# Substitutions in a minibinder against enamine/imine deaminase

The starting design is a 64-residue minibinder that rests its β-strands and connecting loops against a loop-rich surface of enamine/imine deaminase. Every structure and outcome here is computed, and none comes from an experiment.

Target sequence: MSTIERKQTGPLMSKIVIHNGTVYLSGIVPSPEAEGKDITTQTNSVLEQIDALLQEAGTDKSRLLTAAIWLSDIENDFSTMNGIWETWLDPNGIPTRATVEAKLARPTVNVEIQVTAAL

Starting binder sequence: QDYKIKINETENKNGDKYLIIWVFPEDSDDIDDADIFIFKYNKKEGKYKLAVYQGPDEYYEYEV

Here is the predicted structure of the unmutated complex.
């Protein structure tokens, strides 16, 4: 029976789940310091948190498998978010990706990103 | 009963002004454990009005 590791577990979710050599992160939103600010600030906050969570799990962004991106205003924010995403990526670790528009948790949260990675 | 409070005032690209208040338990910095109050500035009334309350297990959106 394979072991499941869970890190940063609250009553409703774990931010990190590790199973069979795969790391699953929860959807990541901007930190309080970034929430309500422009999309550049919010996207950088999300990606910095993802870096930290991947490191805690024992991996990094060169090992990404999948990414889901939600934007609250895709028409106005897609290009800016993409530029930051492209710069942040490891060119040898480009994941699958879907990007869609959705109403997010609060009007002040304008981007959310969920990734998986290989250990 | 000690709490940690974080407060930000922000304005988005559309000119909407928000006052965001996080109330964390003393022993947690996790946003998922916080009560979050978002006030939106109502230009007609000249004041902030509560627009969103979000707790760990509840969510309310108000007419503003």

The binder's Lys6, Asn8, Thr10, Ile20, Trp22 and Ile31 meet the target stretch from Pro32 to Gly36, while its Tyr18, Ile36, Ile38, Val52 and Gln54 face the target loop from Arg106 to Thr108. Salt bridges join binder Lys6 to target Glu33, binder Lys13 to target Asp73 and Asp77, binder Asp30 to target Lys15, and binder Glu61 to target Lys103.

## Asparagine 8 to leucine

Is the asparagine 8 to leucine variant worth synthesizing for tighter binding?

Result: No, it is predicted to bind worse than the starting design. On the binder's first strand, Asn8 hydrogen-bonds to the backbone of target Pro32. Leucine's side chain cannot make that bond, a plausible cause, although the variant cannot be placed reliably enough to read its contacts.

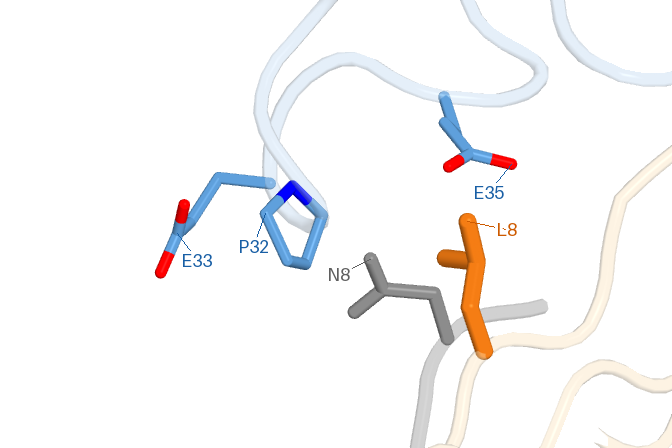
Asparagine 8 (gray) to leucine (orange), with target Pro32, Glu33 and Glu35 in blue. Dashes in these pictures mark polar contacts in a single prediction; a bond that most other predictions lack is treated as absent in the text.

## Glutamine 54 to asparagine

Should we worry that glutamine 54 to asparagine might wreck binding?

Result: No, binding is predicted to improve, and the substitution is kept. Both amides hydrogen-bond from the fourth strand to target Arg106, but asparagine also lies against it. Being one methylene shorter may let it hold the arginine closer.

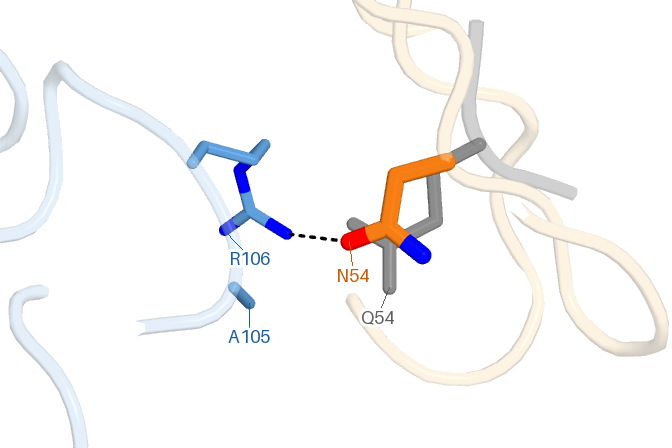
Glutamine 54 to asparagine, beside target Ala105 and Arg106.

## Glutamate 61 to glutamine

Does glutamate 61 to glutamine compromise binding relative to the best design so far?

Result: No, predicted binding is about the same, and Glu61 stays. Its salt bridge from the fifth strand to target Lys103 becomes a hydrogen bond, suggesting that a neutral polar partner suffices. Meanwhile, binder Tyr59 gains a hydrogen bond to the backbone of target Ala105, and binder Val52 loses touch with target Pro107.

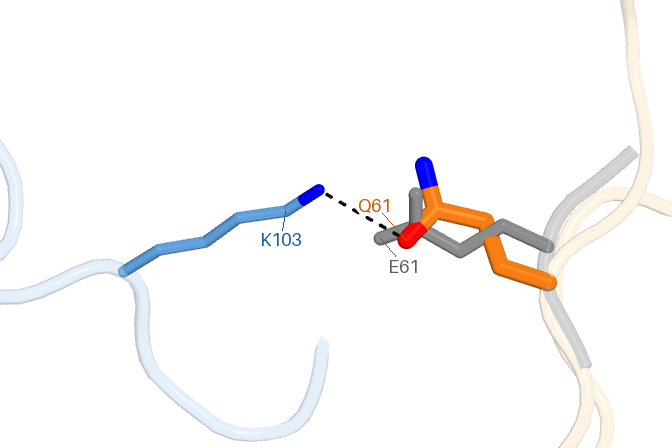
Glutamate 61 to glutamine, beside target Lys103.

## Asparagine 54 to tyrosine

If the best design so far acquires asparagine 54 to tyrosine, which way does binding move?

Result: Sharply downward, according to the prediction, so Asn54 stays. Tyrosine lies against target Ala105 and Arg106 but loses the hydrogen bond to the arginine. A new bond from binder Thr10 to the backbone of target Gly36 does not compensate. The position seems to suit a compact hydrogen-bonding group.

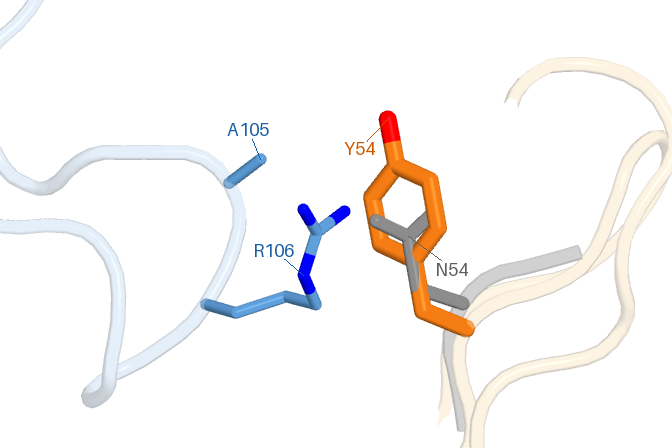
Asparagine 54 to tyrosine, with target Ala105 and Arg106.

## Isoleucine 20 to leucine

Is isoleucine 20 to leucine a gain-of-affinity substitution?

Result: No, it reduces predicted affinity and is dropped. Both isomers reach from the second strand to target Glu35 and Thr108, so the contacts do not explain the loss. Isoleucine's greater preference for β-strands is one possible reason.

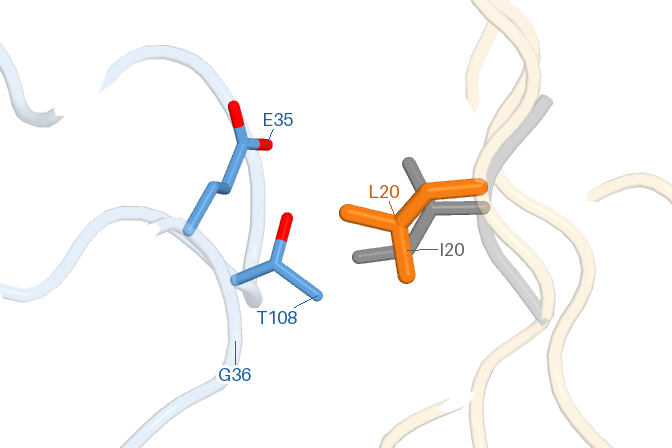
Isoleucine 20 to leucine, near target Glu35, Gly36 and Thr108.

## Lysine 13 to arginine

If tighter binding is the goal, is the lysine 13 to arginine variant worth making?

Result: Yes, it is predicted to bind better and is carried forward. In the best design so far, this loop lysine pairs only with target Asp77. Arginine forms salt bridges with target Asp73 and Asp77 and touches Asn76, probably because its broad guanidinium group spans the acidic patch more easily.

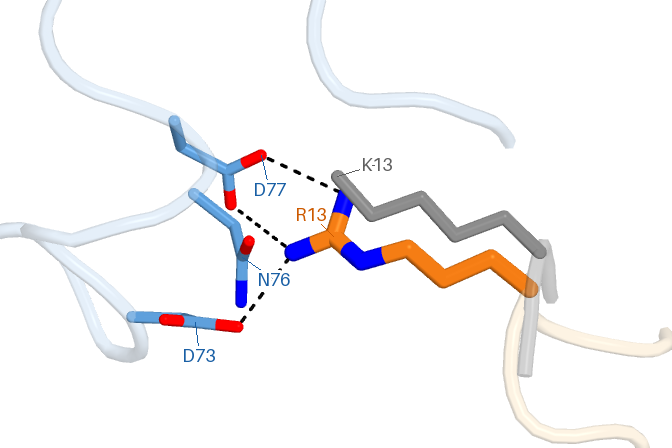
Lysine 13 to arginine, with target Asp73, Asn76 and Asp77.

## Isoleucine 38 to valine

Is there reason to fear that isoleucine 38 to valine spoils binding?

Result: No, it is expected to enhance binding, and Val38 joins Asn54 and Arg13 in the design. On the third strand, valine keeps isoleucine's contact with target Arg106, while binder Lys6 picks up contact with target Pro32. Removing a carbon may let the surfaces settle together more comfortably.

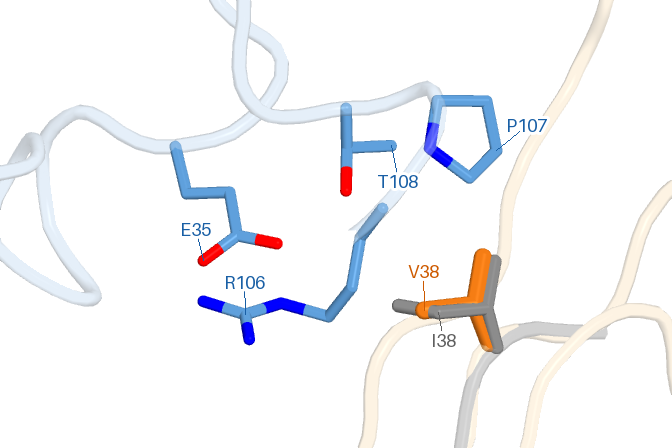
Isoleucine 38 to valine, near target Glu35, Arg106, Pro107 and Thr108.

## Valine 38 to alanine

Does valine 38 to alanine weaken binding compared with the best design so far?

Result: Yes, predicted binding is far worse, and Val38 stays. Alanine makes no lasting contact with the target, and binder Asn54 also stops packing against target Arg106. A lone methyl group appears too small to support the arginine's long side chain.

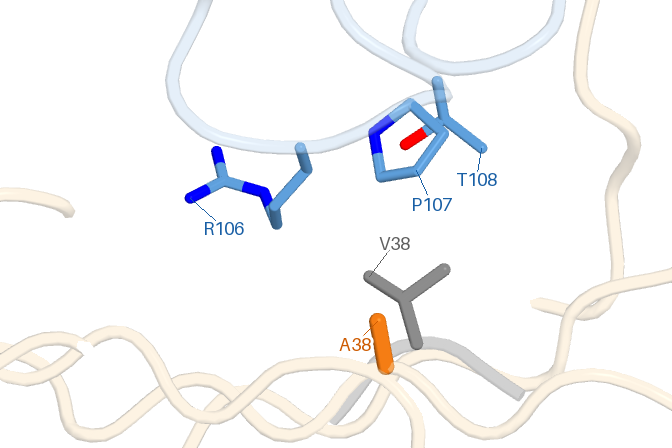
Valine 38 to alanine, with target Arg106, Pro107 and Thr108.

## Isoleucine 31 to tyrosine

Suppose the best design so far takes on isoleucine 31 to tyrosine: where does binding go?

Result: Downward in the prediction, so Ile31 stays. This loop residue rests on target Pro32. Tyrosine keeps that contact, leans on target Val29, and hydrogen-bonds to the Val29 backbone and to target Gln49. Binder Lys6 also gains packing against target Glu33. These additions do not explain the decline, though fitting a large ring here may carry a cost.

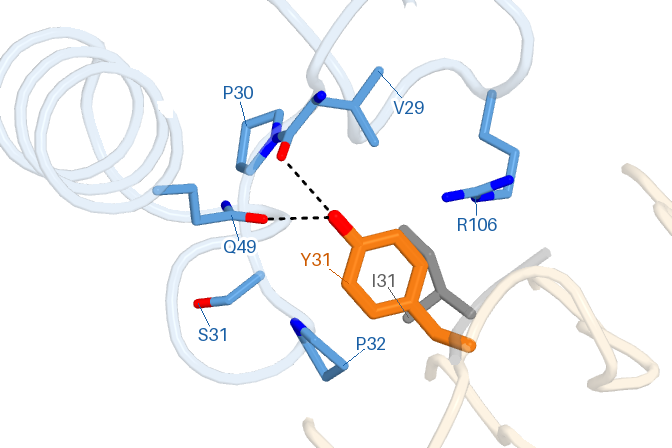
Isoleucine 31 to tyrosine, with target residues including Val29, Pro32 and Gln49.

## Lysine 6 to arginine

Does lysine 6 to arginine bring a gain in affinity?

Result: No, computed affinity is essentially unchanged, and Lys6 stays. From the first strand, lysine touches target Pro32 and forms a salt bridge with Glu33. Arginine lies against both without the salt bridge, so the added packing may offset the lost pairing.

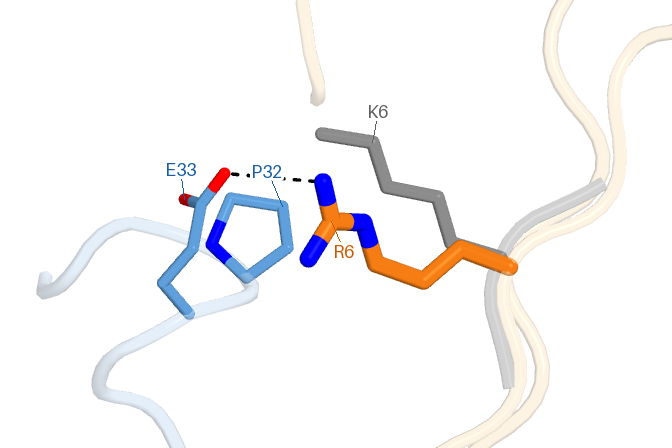
Lysine 6 to arginine, beside target Pro32 and Glu33.

## Isoleucine 31 to threonine

Is the isoleucine 31 to threonine variant worth synthesizing as a tighter binder?

Result: Probably not; predicted binding looks unchanged, and Ile31 is retained. Threonine preserves the contact with target Pro32. Taken with the tyrosine variant, this suggests that a compact, branched shape matters more here than being fully hydrophobic.

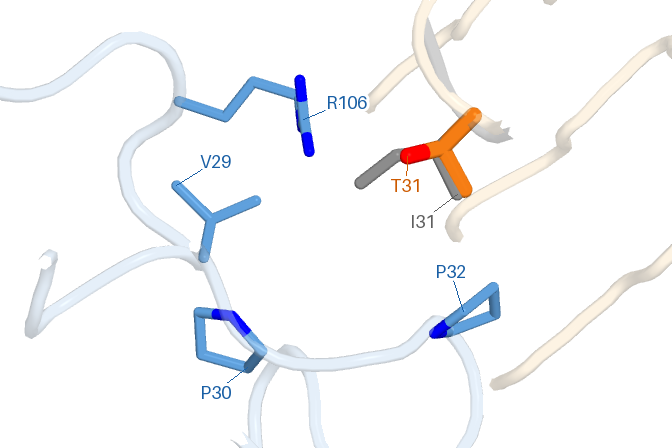
Isoleucine 31 to threonine, near target Val29, Pro30, Pro32 and Arg106.

## Valine 52 to glutamine

Should we be concerned that valine 52 to glutamine might damage binding?

Result: Yes, binding is predicted to worsen, so Val52 stays. On the fourth strand, valine sits against target Pro107. Glutamine instead touches target Arg106 and hydrogen-bonds to the Ala105 backbone. Binder Asn54 switches its hydrogen bond from Arg106 to that backbone, and binder Tyr59 loses its own bond there. The new amide seems to disturb its neighbours as well as giving up a nonpolar contact.

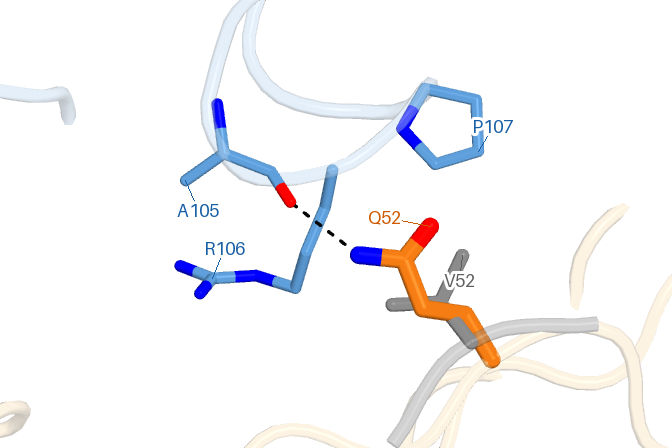
Valine 52 to glutamine, with target Ala105, Arg106 and Pro107.

## Glutamate 11 to histidine

Does glutamate 11 to histidine compromise the binding of the best design so far?

Result: Yes, modelled binding is weaker, and Glu11 stays. Either residue at this first-strand position only grazes target Gly36, so the contacts leave the result unexplained.

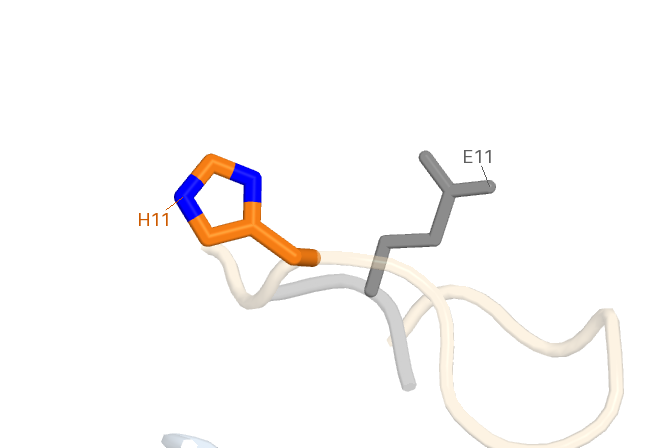
Glutamate 11 to histidine, with no target residue near enough to draw.

## Tyrosine 59 to arginine

Which direction does binding take if tyrosine 59 to arginine enters the best design so far?

Result: It is predicted to stay flat, and Tyr59 remains. Both residues hydrogen-bond from the fifth strand to the backbone of target Ala105. Arginine gives up packing against that alanine and brings a positive charge near target Lys103, but the preserved bond may be what matters most.

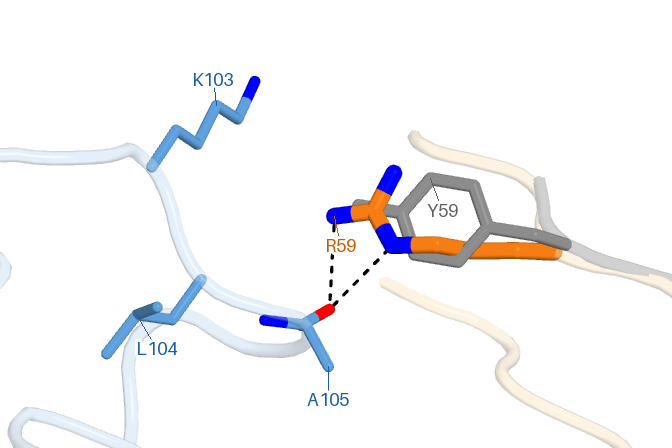
Tyrosine 59 to arginine, near target Lys103, Leu104 and Ala105.

## Aspartate 57 to glutamine

Is aspartate 57 to glutamine a substitution that raises affinity?

Result: No, predicted affinity holds about level, and Asp57 stays. Both side chains merely brush target Leu12 from a binder loop, so there is probably little at stake in removing the charge.

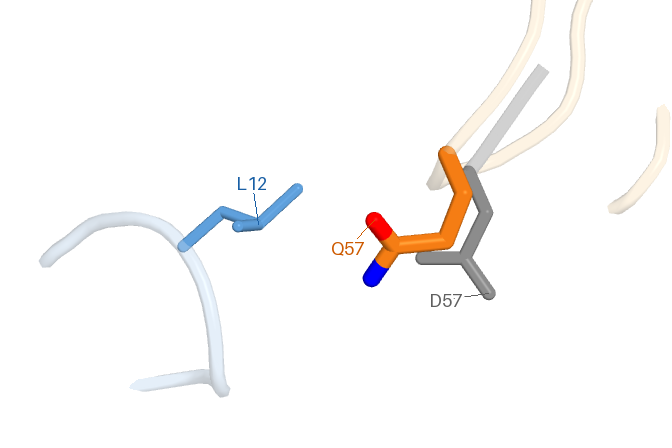
Aspartate 57 to glutamine, near target Leu12.

## Tryptophan 22 to phenylalanine

Does the tryptophan 22 to phenylalanine variant merit synthesis for tighter binding?

Result: Probably not; computed binding is much the same, so Trp22 stays. The smaller ring still reaches target Pro32 and Glu35 from the second strand. Binder Phe24 also comes to touch Pro32, and binder Ile31 meets target Val29, perhaps making up for the reduced ring area.

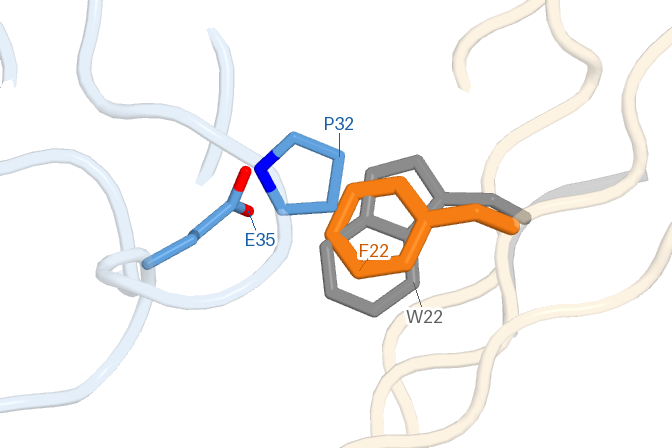
Tryptophan 22 to phenylalanine, beside target Pro32 and Glu35.

## Valine 38 to serine

Should we worry about what valine 38 to serine does to binding?

Result: Yes, binding is predicted to worsen greatly, and Val38 stays. Serine scarcely reaches target Arg106. Binder Asn54 stops packing against that arginine, binder Ile20 leaves target Glu35, and binder Tyr59 loses its bond to target Ala105. A new hydrogen bond from binder Thr10 to the Glu35 backbone does not rescue the variant. As with alanine, too little nonpolar bulk seems to loosen the surrounding interface.

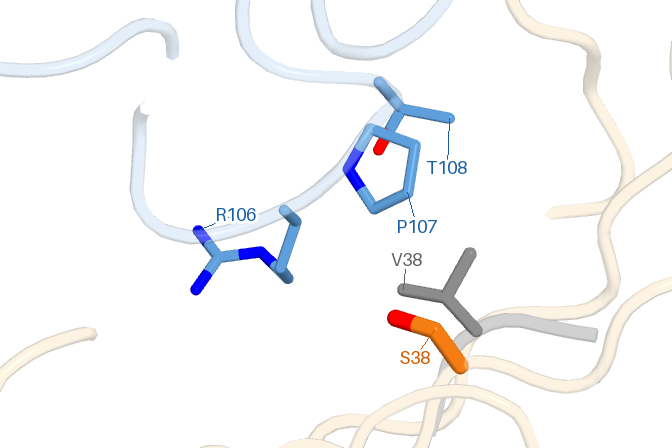
Valine 38 to serine, with target Arg106, Pro107 and Thr108.

## Glutamate 61 to isoleucine

Does glutamate 61 to isoleucine impair binding relative to the best design so far?

Result: Yes, predicted binding falls, and Glu61 stays. Isoleucine loses the salt bridge to target Lys103 and finds no stable contact in its place. Since glutamine is tolerated, the likely requirement is a polar partner for the lysine, charged or not.

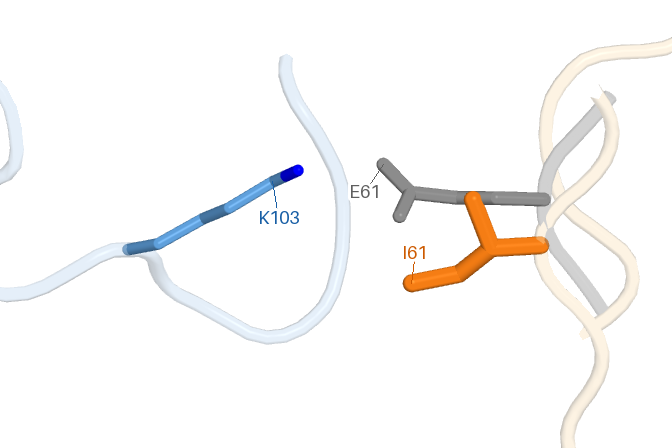
Glutamate 61 to isoleucine, near target Lys103.

## The resulting design

The best design overall combines glutamine 54 to asparagine, lysine 13 to arginine and isoleucine 38 to valine. It is predicted to bind far better than the starting design, and its interface is modelled with confidence.

Final binder sequence: QDYKIKINETENRNGDKYLIIWVFPEDSDDIDDADIFVFKYNKKEGKYKLAVYNGPDEYYEYEV

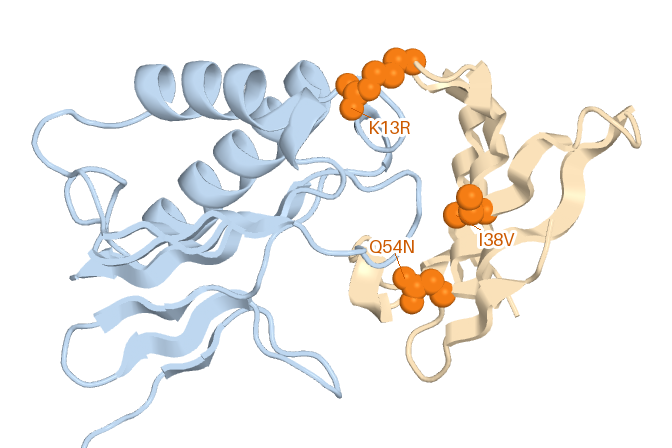
The final complex, with the target pale blue, the binder pale orange, and the substituted Arg13, Val38 and Asn54 side chains as orange spheres.

## What this target wants from a binder

The predictions favor a close fit around target Arg106 and Pro107. Binder position 38 does best with valine: isoleucine appears too large, while alanine and serine are very costly. Position 54 favors a short amide that both hydrogen-bonds to the arginine and lies against it, and position 52 favors a nonpolar valine against the proline.

Among the charged contacts, the predictions favor arginine at binder position 13 to span target Asp73 and Asp77, and glutamate or glutamine at position 61 to meet target Lys103. Near target Pro32 and Glu35, they favor keeping binder Asn8 and Ile20, but accept lysine or arginine at position 6, tryptophan or phenylalanine at 22, and isoleucine or threonine at 31.

They argue against bulky tyrosine at binder positions 31 and 54, glutamine at 52, histidine at 11, and hydrocarbon side chains in place of the polar contacts at 8 and 61. Against this surface, the predicted gains come from conservative substitutions that refine existing contacts.